# Mutations in an antibody Fv modelled against Alba

The target was the DNA/RNA-binding protein Alba.

Target sequence: MAENADVIFVGNKPPMSYVLAIITSLSSGKINEITLKARGQAITTAVDVAEITRNRFIKELQVSKIAIGTTEMPPREGENKSRMVSTMEITLTKQV

Starting Fv, numbered sequentially along each chain: VH: QVQLLESGAELARPGASVKLSCKASGYTFTSYEMQWVRQRPGQGLEWIGAILPAVGLTRYSQKFKGKATLTADTSSSTASMQLSSLASEDSAVYYCARSDVYMDYWGQGTSVTVSS VL: DIQMTQSPSSLSASLGGKVTITCKANQDIYNMVAWYQHKPGKGPRLLIYYADKLASGISSRFSGSGSGRDYSFSISNLEPEDAATYYCLQAHLLSDTFGGGTKLEIK

The two are predicted to dock like this:
Amino acid sequence: MAENADVIFVGNKPPMSYVLAIITSLSSGKINEITLKARGQAITTAVDVAEITRNRFIKELQVSKIAIGTTEMPPREGENKSRMVSTMEITLTKQV
Amino acid sequence: QVQLLESGAELARPGASVKLSCKASGYTFTSYEMQWVRQRPGQGLEWIGAILPAVGLTRYSQKFKGKATLTADTSSSTASMQLSSLASEDSAVYYCARSDVYMDYWGQGTSVTVSS
Amino acid sequence: DIQMTQSPSSLSASLGGKVTITCKANQDIYNMVAWYQHKPGKGPRLLIYYADKLASGISSRFSGSGSGRDYSFSISNLEPEDAATYYCLQAHLLSDTFGGGTKLEIK
């Protein structure tokens, strides 16, 4: 997975690991916004991570942008067809 | 095999302080919160507070601000809680618990007895 | 701190039956609710998280529901080992709060 200081790809790690990544990135003082990218079931996790971070840790963090879309993914095991899954990007901005 | 090993029972006098410890193993200590809960005799569970060990950020129940102080040592994977100005109502069993948003693994509990 | 009012404080039920326990928050908590089982001599056990999701290794006899301020927890097809005290926990803001607990006896 590409490492970008202002982008976090939300997957199947514990939600608190994503919360920590947000806190660490913003505490550097070099960036004031970060984008969570998620697809499929990870979308719920991304929303939860954004809300947990805002409500428990960084109250001045605002949701500044939400983007939705669809992407094509490889077939599941035992399937011949690729599948289309929903995507979401959530941008969080500090001190808006 | 997540394990949380809490320190042994404490006997203290009113006005004293104690420091309880919780040593974690079987998971990445810095990827989770550590939370603290107590149960007084015959009472329900009370949430005390939590620490995010990776960055040292803490949050507390209003009742326990000034009573409890949470710390963590990432080099030893140990979370600690200091209880100050102990009174008889602080006699309880104290639990540490790992949390990924919600507490999912708990220590065995540490008994604290405050007697005059 | 958010208050959680849990009802009832105790109840008694028969094997094979069903019970429902409720928690009411004094403000919206956006499904940030967990349910715990606590037996004497043991640490609590997580049963339900995010209001309605079953924790790993927990029987589907346990269920949760609710929204806003009002949340429910149910146990169906009661078994003897279900005798315990049950707690809701809200985890919405800076502080978490347990409900007062419900002692369940199986007769």

All structures were predicted, and every statement about binding rests on computed assessments of their interfaces rather than on measurement.

## CDR-H1, CDR-H2 and light-chain positions

VH R59Q was predicted to destabilize the complex severely, and the starting design remained the parent. In CDR-H2, R59 had rested against target R56 despite their like charges. Glutamine removed that repulsion, yet the variant could not be docked with confidence. The long arginine side chain may have supplied packing or loop support that outweighed its electrostatic cost.

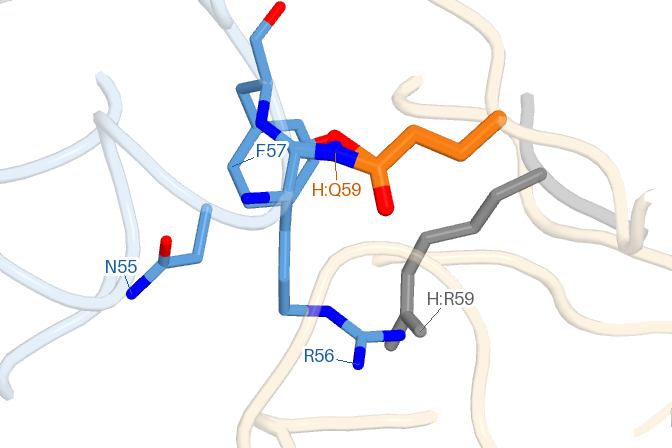
VH R59Q near target N55, R56 and F57, with the old side chain in gray, the new one in orange and target residues in blue. In every panel, a dashed line is a polar contact in that particular model; only those that persist from model to model count as bonds in the text.

VH S31I outperformed the parent in silico and was carried forward. The CDR-H1 serine had only grazed target M16 and S17, whereas isoleucine packed against S17. Nearby, VH L52 exchanged its contact with target F57 for one with M16. The larger, branched side chain probably covered surface at the start of the target helix that serine left open.

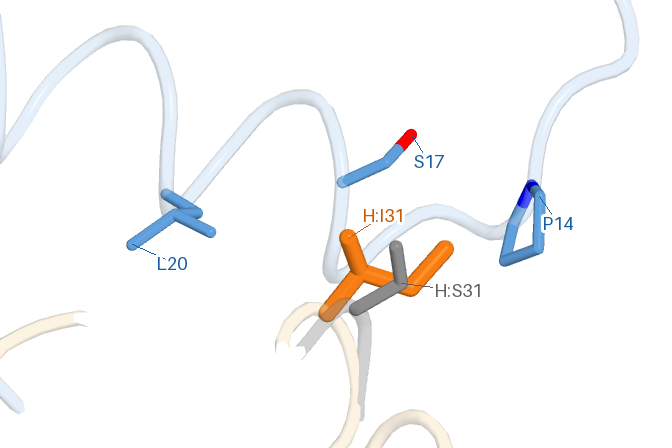
VH S31I with target P14, S17 and L20.

Combining VH V55I with VL D52S left predicted affinity essentially unchanged, so neither was kept. Valine in CDR-H2 had packed on target L20, and isoleucine extended this to I23. Position 52 of CDR-L2 made no lasting contact with either side chain. The wider hydrophobic contact may have been offset by the loss of packing between VH L52 and target M16, and between VL L93 and target N55.

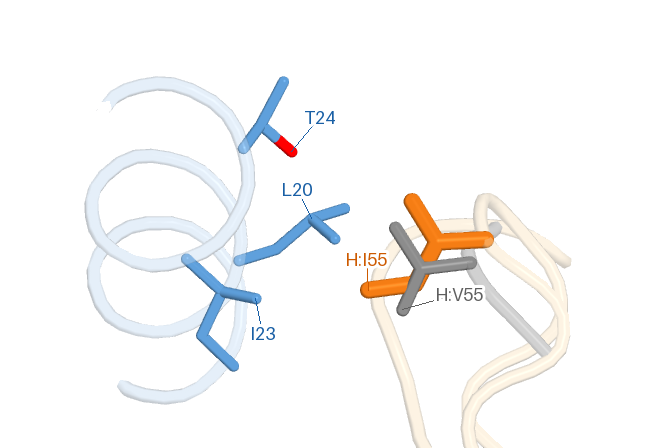
VH V55I with target L20, I23 and T24.

The variant carrying VH I31Q and VL H92R performed on a par with the parent in silico and was set aside. Glutamine gave up the packing on target S17, and VH L52 lost contact with target M16. In CDR-L3, arginine formed a salt bridge with target E51, whereas histidine had only brushed N55 and R56. A gain on one chain may have cancelled a loss on the other, although neither mutation was tested alone.

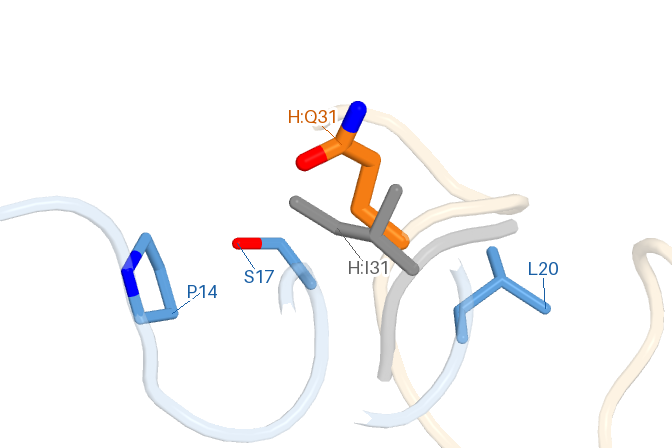
VH I31Q with target P14, S17 and L20.

VH Y32F together with VH L52S was expected to reduce affinity sharply and was discarded. In the parent, Y32 of CDR-H1 lay against target P14, and L52 of CDR-H2 covered M16 and L20. The variant yielded no reliable binding geometry. Replacing leucine with a small polar residue at a hydrophobic patch was a plausible cause, but removal of the tyrosine hydroxyl could also have contributed.

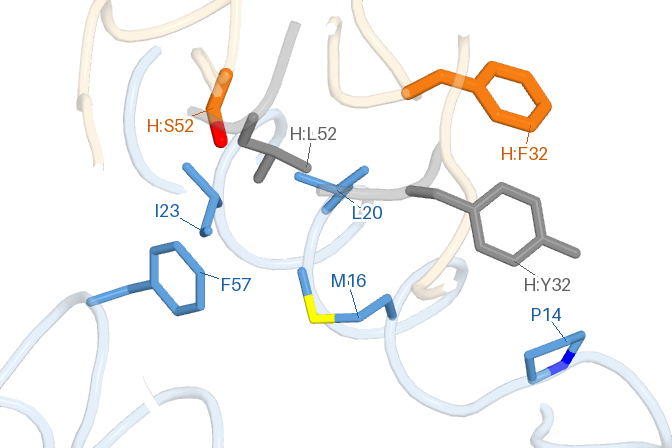
VH L52S and VH Y32F with target P14, M16, L20, I23 and F57.

The pair VH Y32R and VL L93K underperformed in silico, leaving the parent in place. Arginine scarcely reached target P14, against which the tyrosine had packed, and VH V101 lost its contact with target M16. In CDR-L3, lysine replaced packing on target N55 with a hydrogen bond. That exposed polar bond apparently did not compensate for the lost packing, since aromatic rings generally fit well against proline.

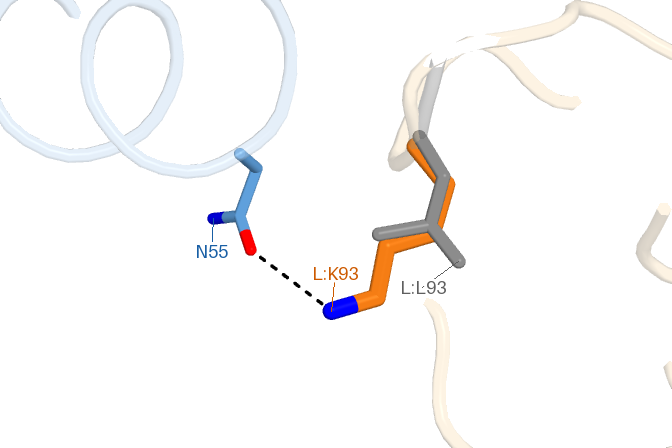
VL L93K with target N55.

## CDR-H3 and the surrounding loops

Predicted affinity fell steeply with VH D100E, which was not retained. This CDR-H3 aspartate had packed against target P14 and P15 and hydrogen-bonded to the backbone of M16. Glutamate preserved the charge but gave no dependable model of the complex. Backbone amides at the start of a helix are good partners for a carboxylate, and one extra methylene probably disrupted the required geometry.

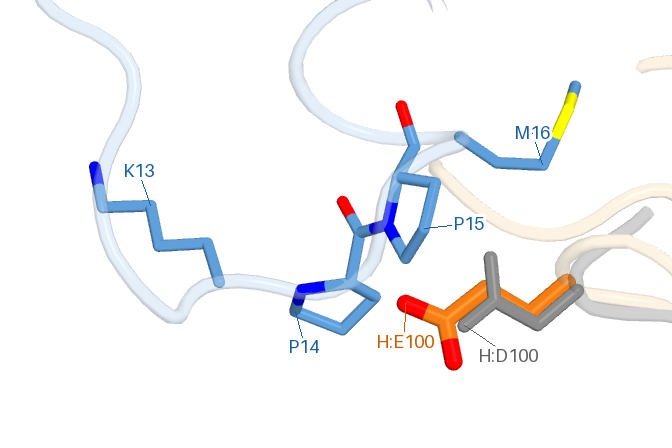
VH D100E, superimposed on the parent's pose, with target K13, P14, P15 and M16.

VH V55I, now paired with VH Y102F, was predicted to stabilize the complex, and both mutations entered the parent. Isoleucine packed on target L20 as valine had, while position 102 of CDR-H3 had no persistent target contact before or after. VH L52 lost its contact with target M16. These contacts did not explain the gain. The earlier neutral result for V55I hinted at a role for Y102F, but VL D52S had confounded that comparison.

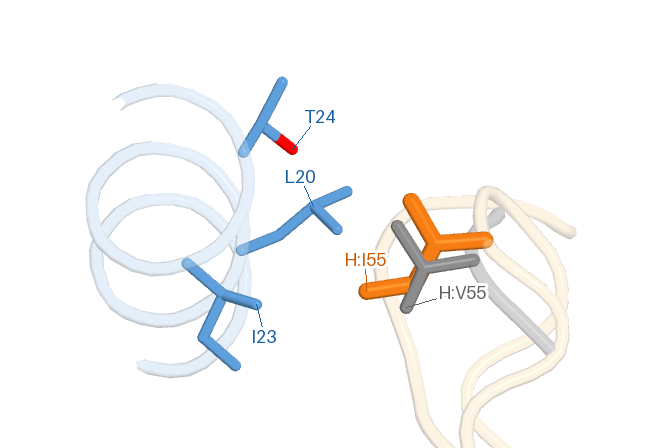
VH V55I with target L20, I23 and T24.

With VL Y50V and VL L93V, the Fv underperformed its parent in silico, and both were dropped. The CDR-L2 tyrosine had packed against target D48, which valine did not reach. Position 93 stayed in only glancing contact with target N55 and R56, and VH V101 gained packing on target P15. Loss of the D48 contact was the likeliest reason for the decline.

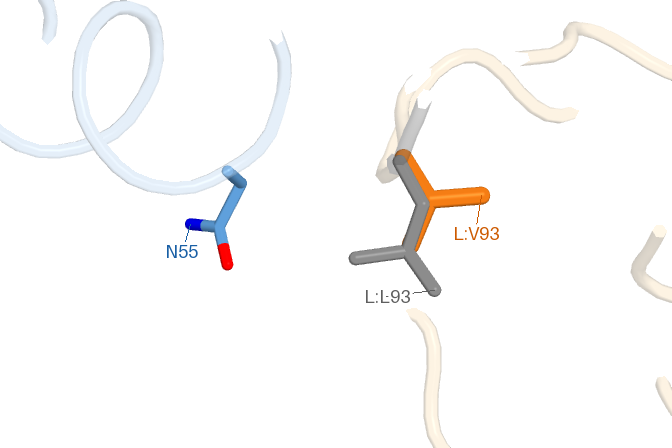
VL L93V with target N55.

VL L94W had no appreciable effect on the predicted stability of the complex and was not adopted. The CDR-L3 leucine had skimmed target N55 and R56, whereas tryptophan reached K59 in the loop beyond that helix. VH L52 also shifted from target L20 to F57. The added contact with a flexible, peripheral lysine seemed to be worth little.

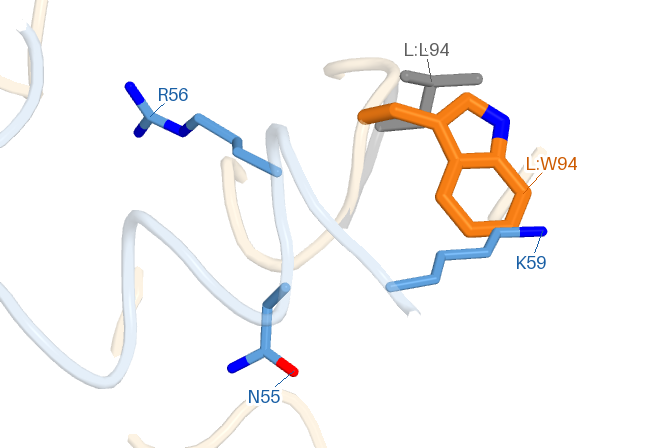
VL L94W with target N55, R56 and K59.

The double mutation VH D100W and VH V101W was predicted to destabilize the complex profoundly, so the parent was kept. Besides the D100 hydrogen bond to the target M16 backbone, it put at risk the contacts of V101, which packed on target M16 and I52 and hydrogen-bonded through its backbone to R56. No credible pose emerged. Two indole rings probably overfilled this central site, and neither could substitute for the carboxylate.

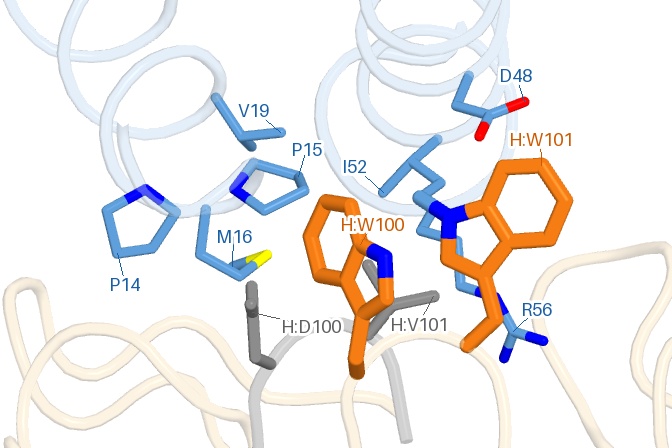
VH D100W and VH V101W with target P14, P15, M16, V19, D48, I52 and R56.

VH I31V with VH L52M matched the parent in silico without displacing it. Valine kept the packing on target S17 but lost the contact that isoleucine made with P14 in this parent. Methionine lay against target I23 and F57 instead of L20. Both positions appeared to tolerate similar hydrophobic residues, at least in combination.

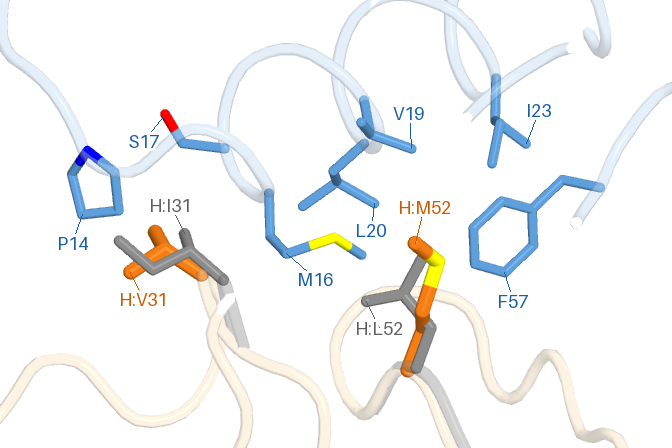
VH L52M and VH I31V with target P14, M16, S17, V19, L20, I23 and F57.

## CDR-L3, CDR-L2 and heavy-chain positions

VL S95P and VL D96E were together expected to enhance affinity, and this variant became the parent. Neither original CDR-L3 residue had contacted the target consistently. Glutamate formed a salt bridge with target R56, and VL L94 now packed against the same arginine. The like-charge proximity between VH R59 and target R56 disappeared, while VH L52 moved from target L20 to F57.

The longer acidic side chain probably reached a charge that aspartate could not. Proline remained out of contact but may have stiffened the loop, and the two contributions were not separated.

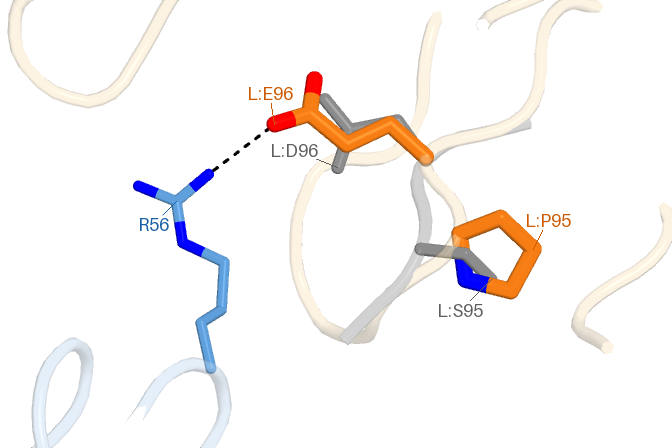
VL D96E and VL S95P with target R56.

Predicted affinity held steady with VL Y50R, and tyrosine was retained. Arginine preserved the packing on target D48 and added a salt bridge to it. The cost of desolvating the charges and ordering a flexible side chain may have absorbed the benefit of the ion pair.

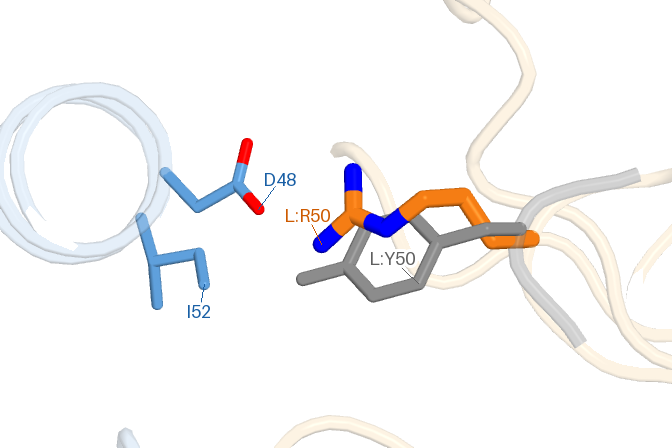
VL Y50R with target D48 and I52.

VH I31K combined with VH S99A was expected to reduce affinity and was not carried forward. Isoleucine had packed on target P14 and S17, but lysine made only marginal contact with M16 and S17. In CDR-H3, position 99 lightly touched target M16 as either serine or alanine. The lost packing at position 31 was the more visible change, although the serine hydroxyl might have helped shape CDR-H3.

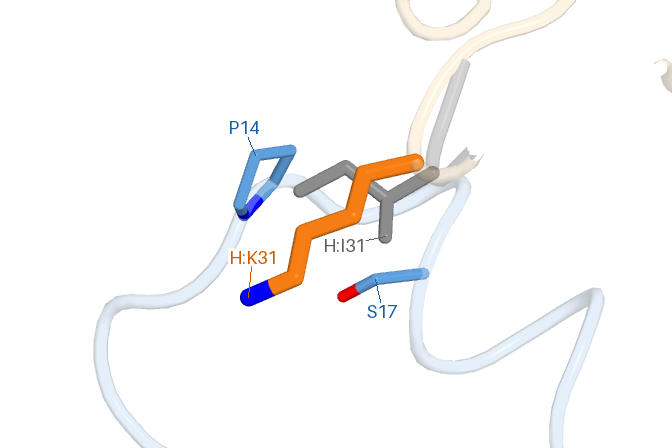
VH I31K with target P14 and S17.

VL Y50L underperformed in silico, and the parent stood. Like valine before it, leucine failed to maintain contact with target D48. Tyrosine and arginine both reached that residue, suggesting that this position needed a long side chain with a polar end.

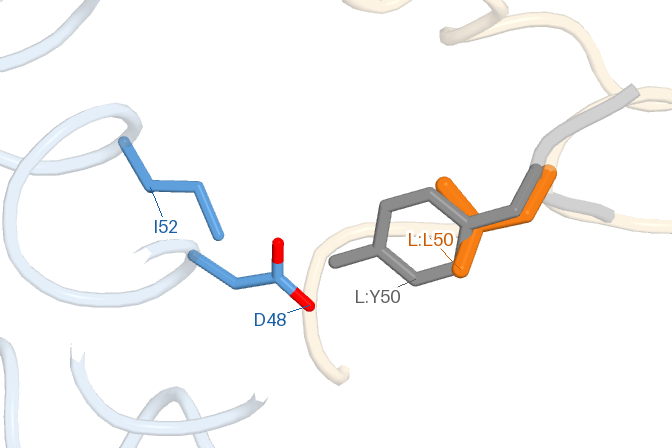
VL Y50L with target D48 and I52.

## The interface as a whole

The best design carried VH S31I, V55I and Y102F, and VL S95P and D96E. It far outperformed the starting Fv in silico, and its interface was predicted with confidence.

Final Fv: VH: QVQLLESGAELARPGASVKLSCKASGYTFTIYEMQWVRQRPGQGLEWIGAILPAIGLTRYSQKFKGKATLTADTSSSTASMQLSSLASEDSAVYYCARSDVFMDYWGQGTSVTVSS VL: DIQMTQSPSSLSASLGGKVTITCKANQDIYNMVAWYQHKPGKGPRLLIYYADKLASGISSRFSGSGSGRDYSFSISNLEPEDAATYYCLQAHLLPETFGGGTKLEIK

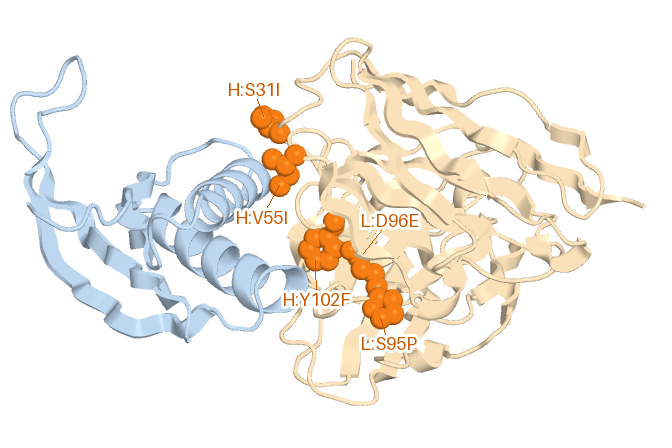
The whole final complex, with the target in pale blue, the Fv in pale orange and side chains differing from the start as orange spheres.

The predictions favored a compact CDR-H3 core, with aspartate at VH 100 bonding to the target M16 backbone and valine at VH 101 packing on target P15, M16 and I52. Around it, they favored a branched hydrophobic residue at VH 31 and tyrosine at VH 32 against target P14 and S17. Nonpolar residues at VH 52, 54, 55 and 57 covered target L20 and F57. On the light chain, the models favored glutamate at VL 96 opposite target R56, tested alongside proline at VL 95, and tyrosine or arginine at VL 50 against target D48.

The predictions argued against lengthening VH D100, crowding CDR-H3 with large rings, replacing VH R59 with glutamine, or placing short aliphatic residues at VL 50. Variants with a basic residue at VH 31 or 32, or serine at VH 52, also fared poorly, although each carried a second mutation. Extra contacts with target E51 or K59, or a salt bridge to D48, brought no net predicted gain.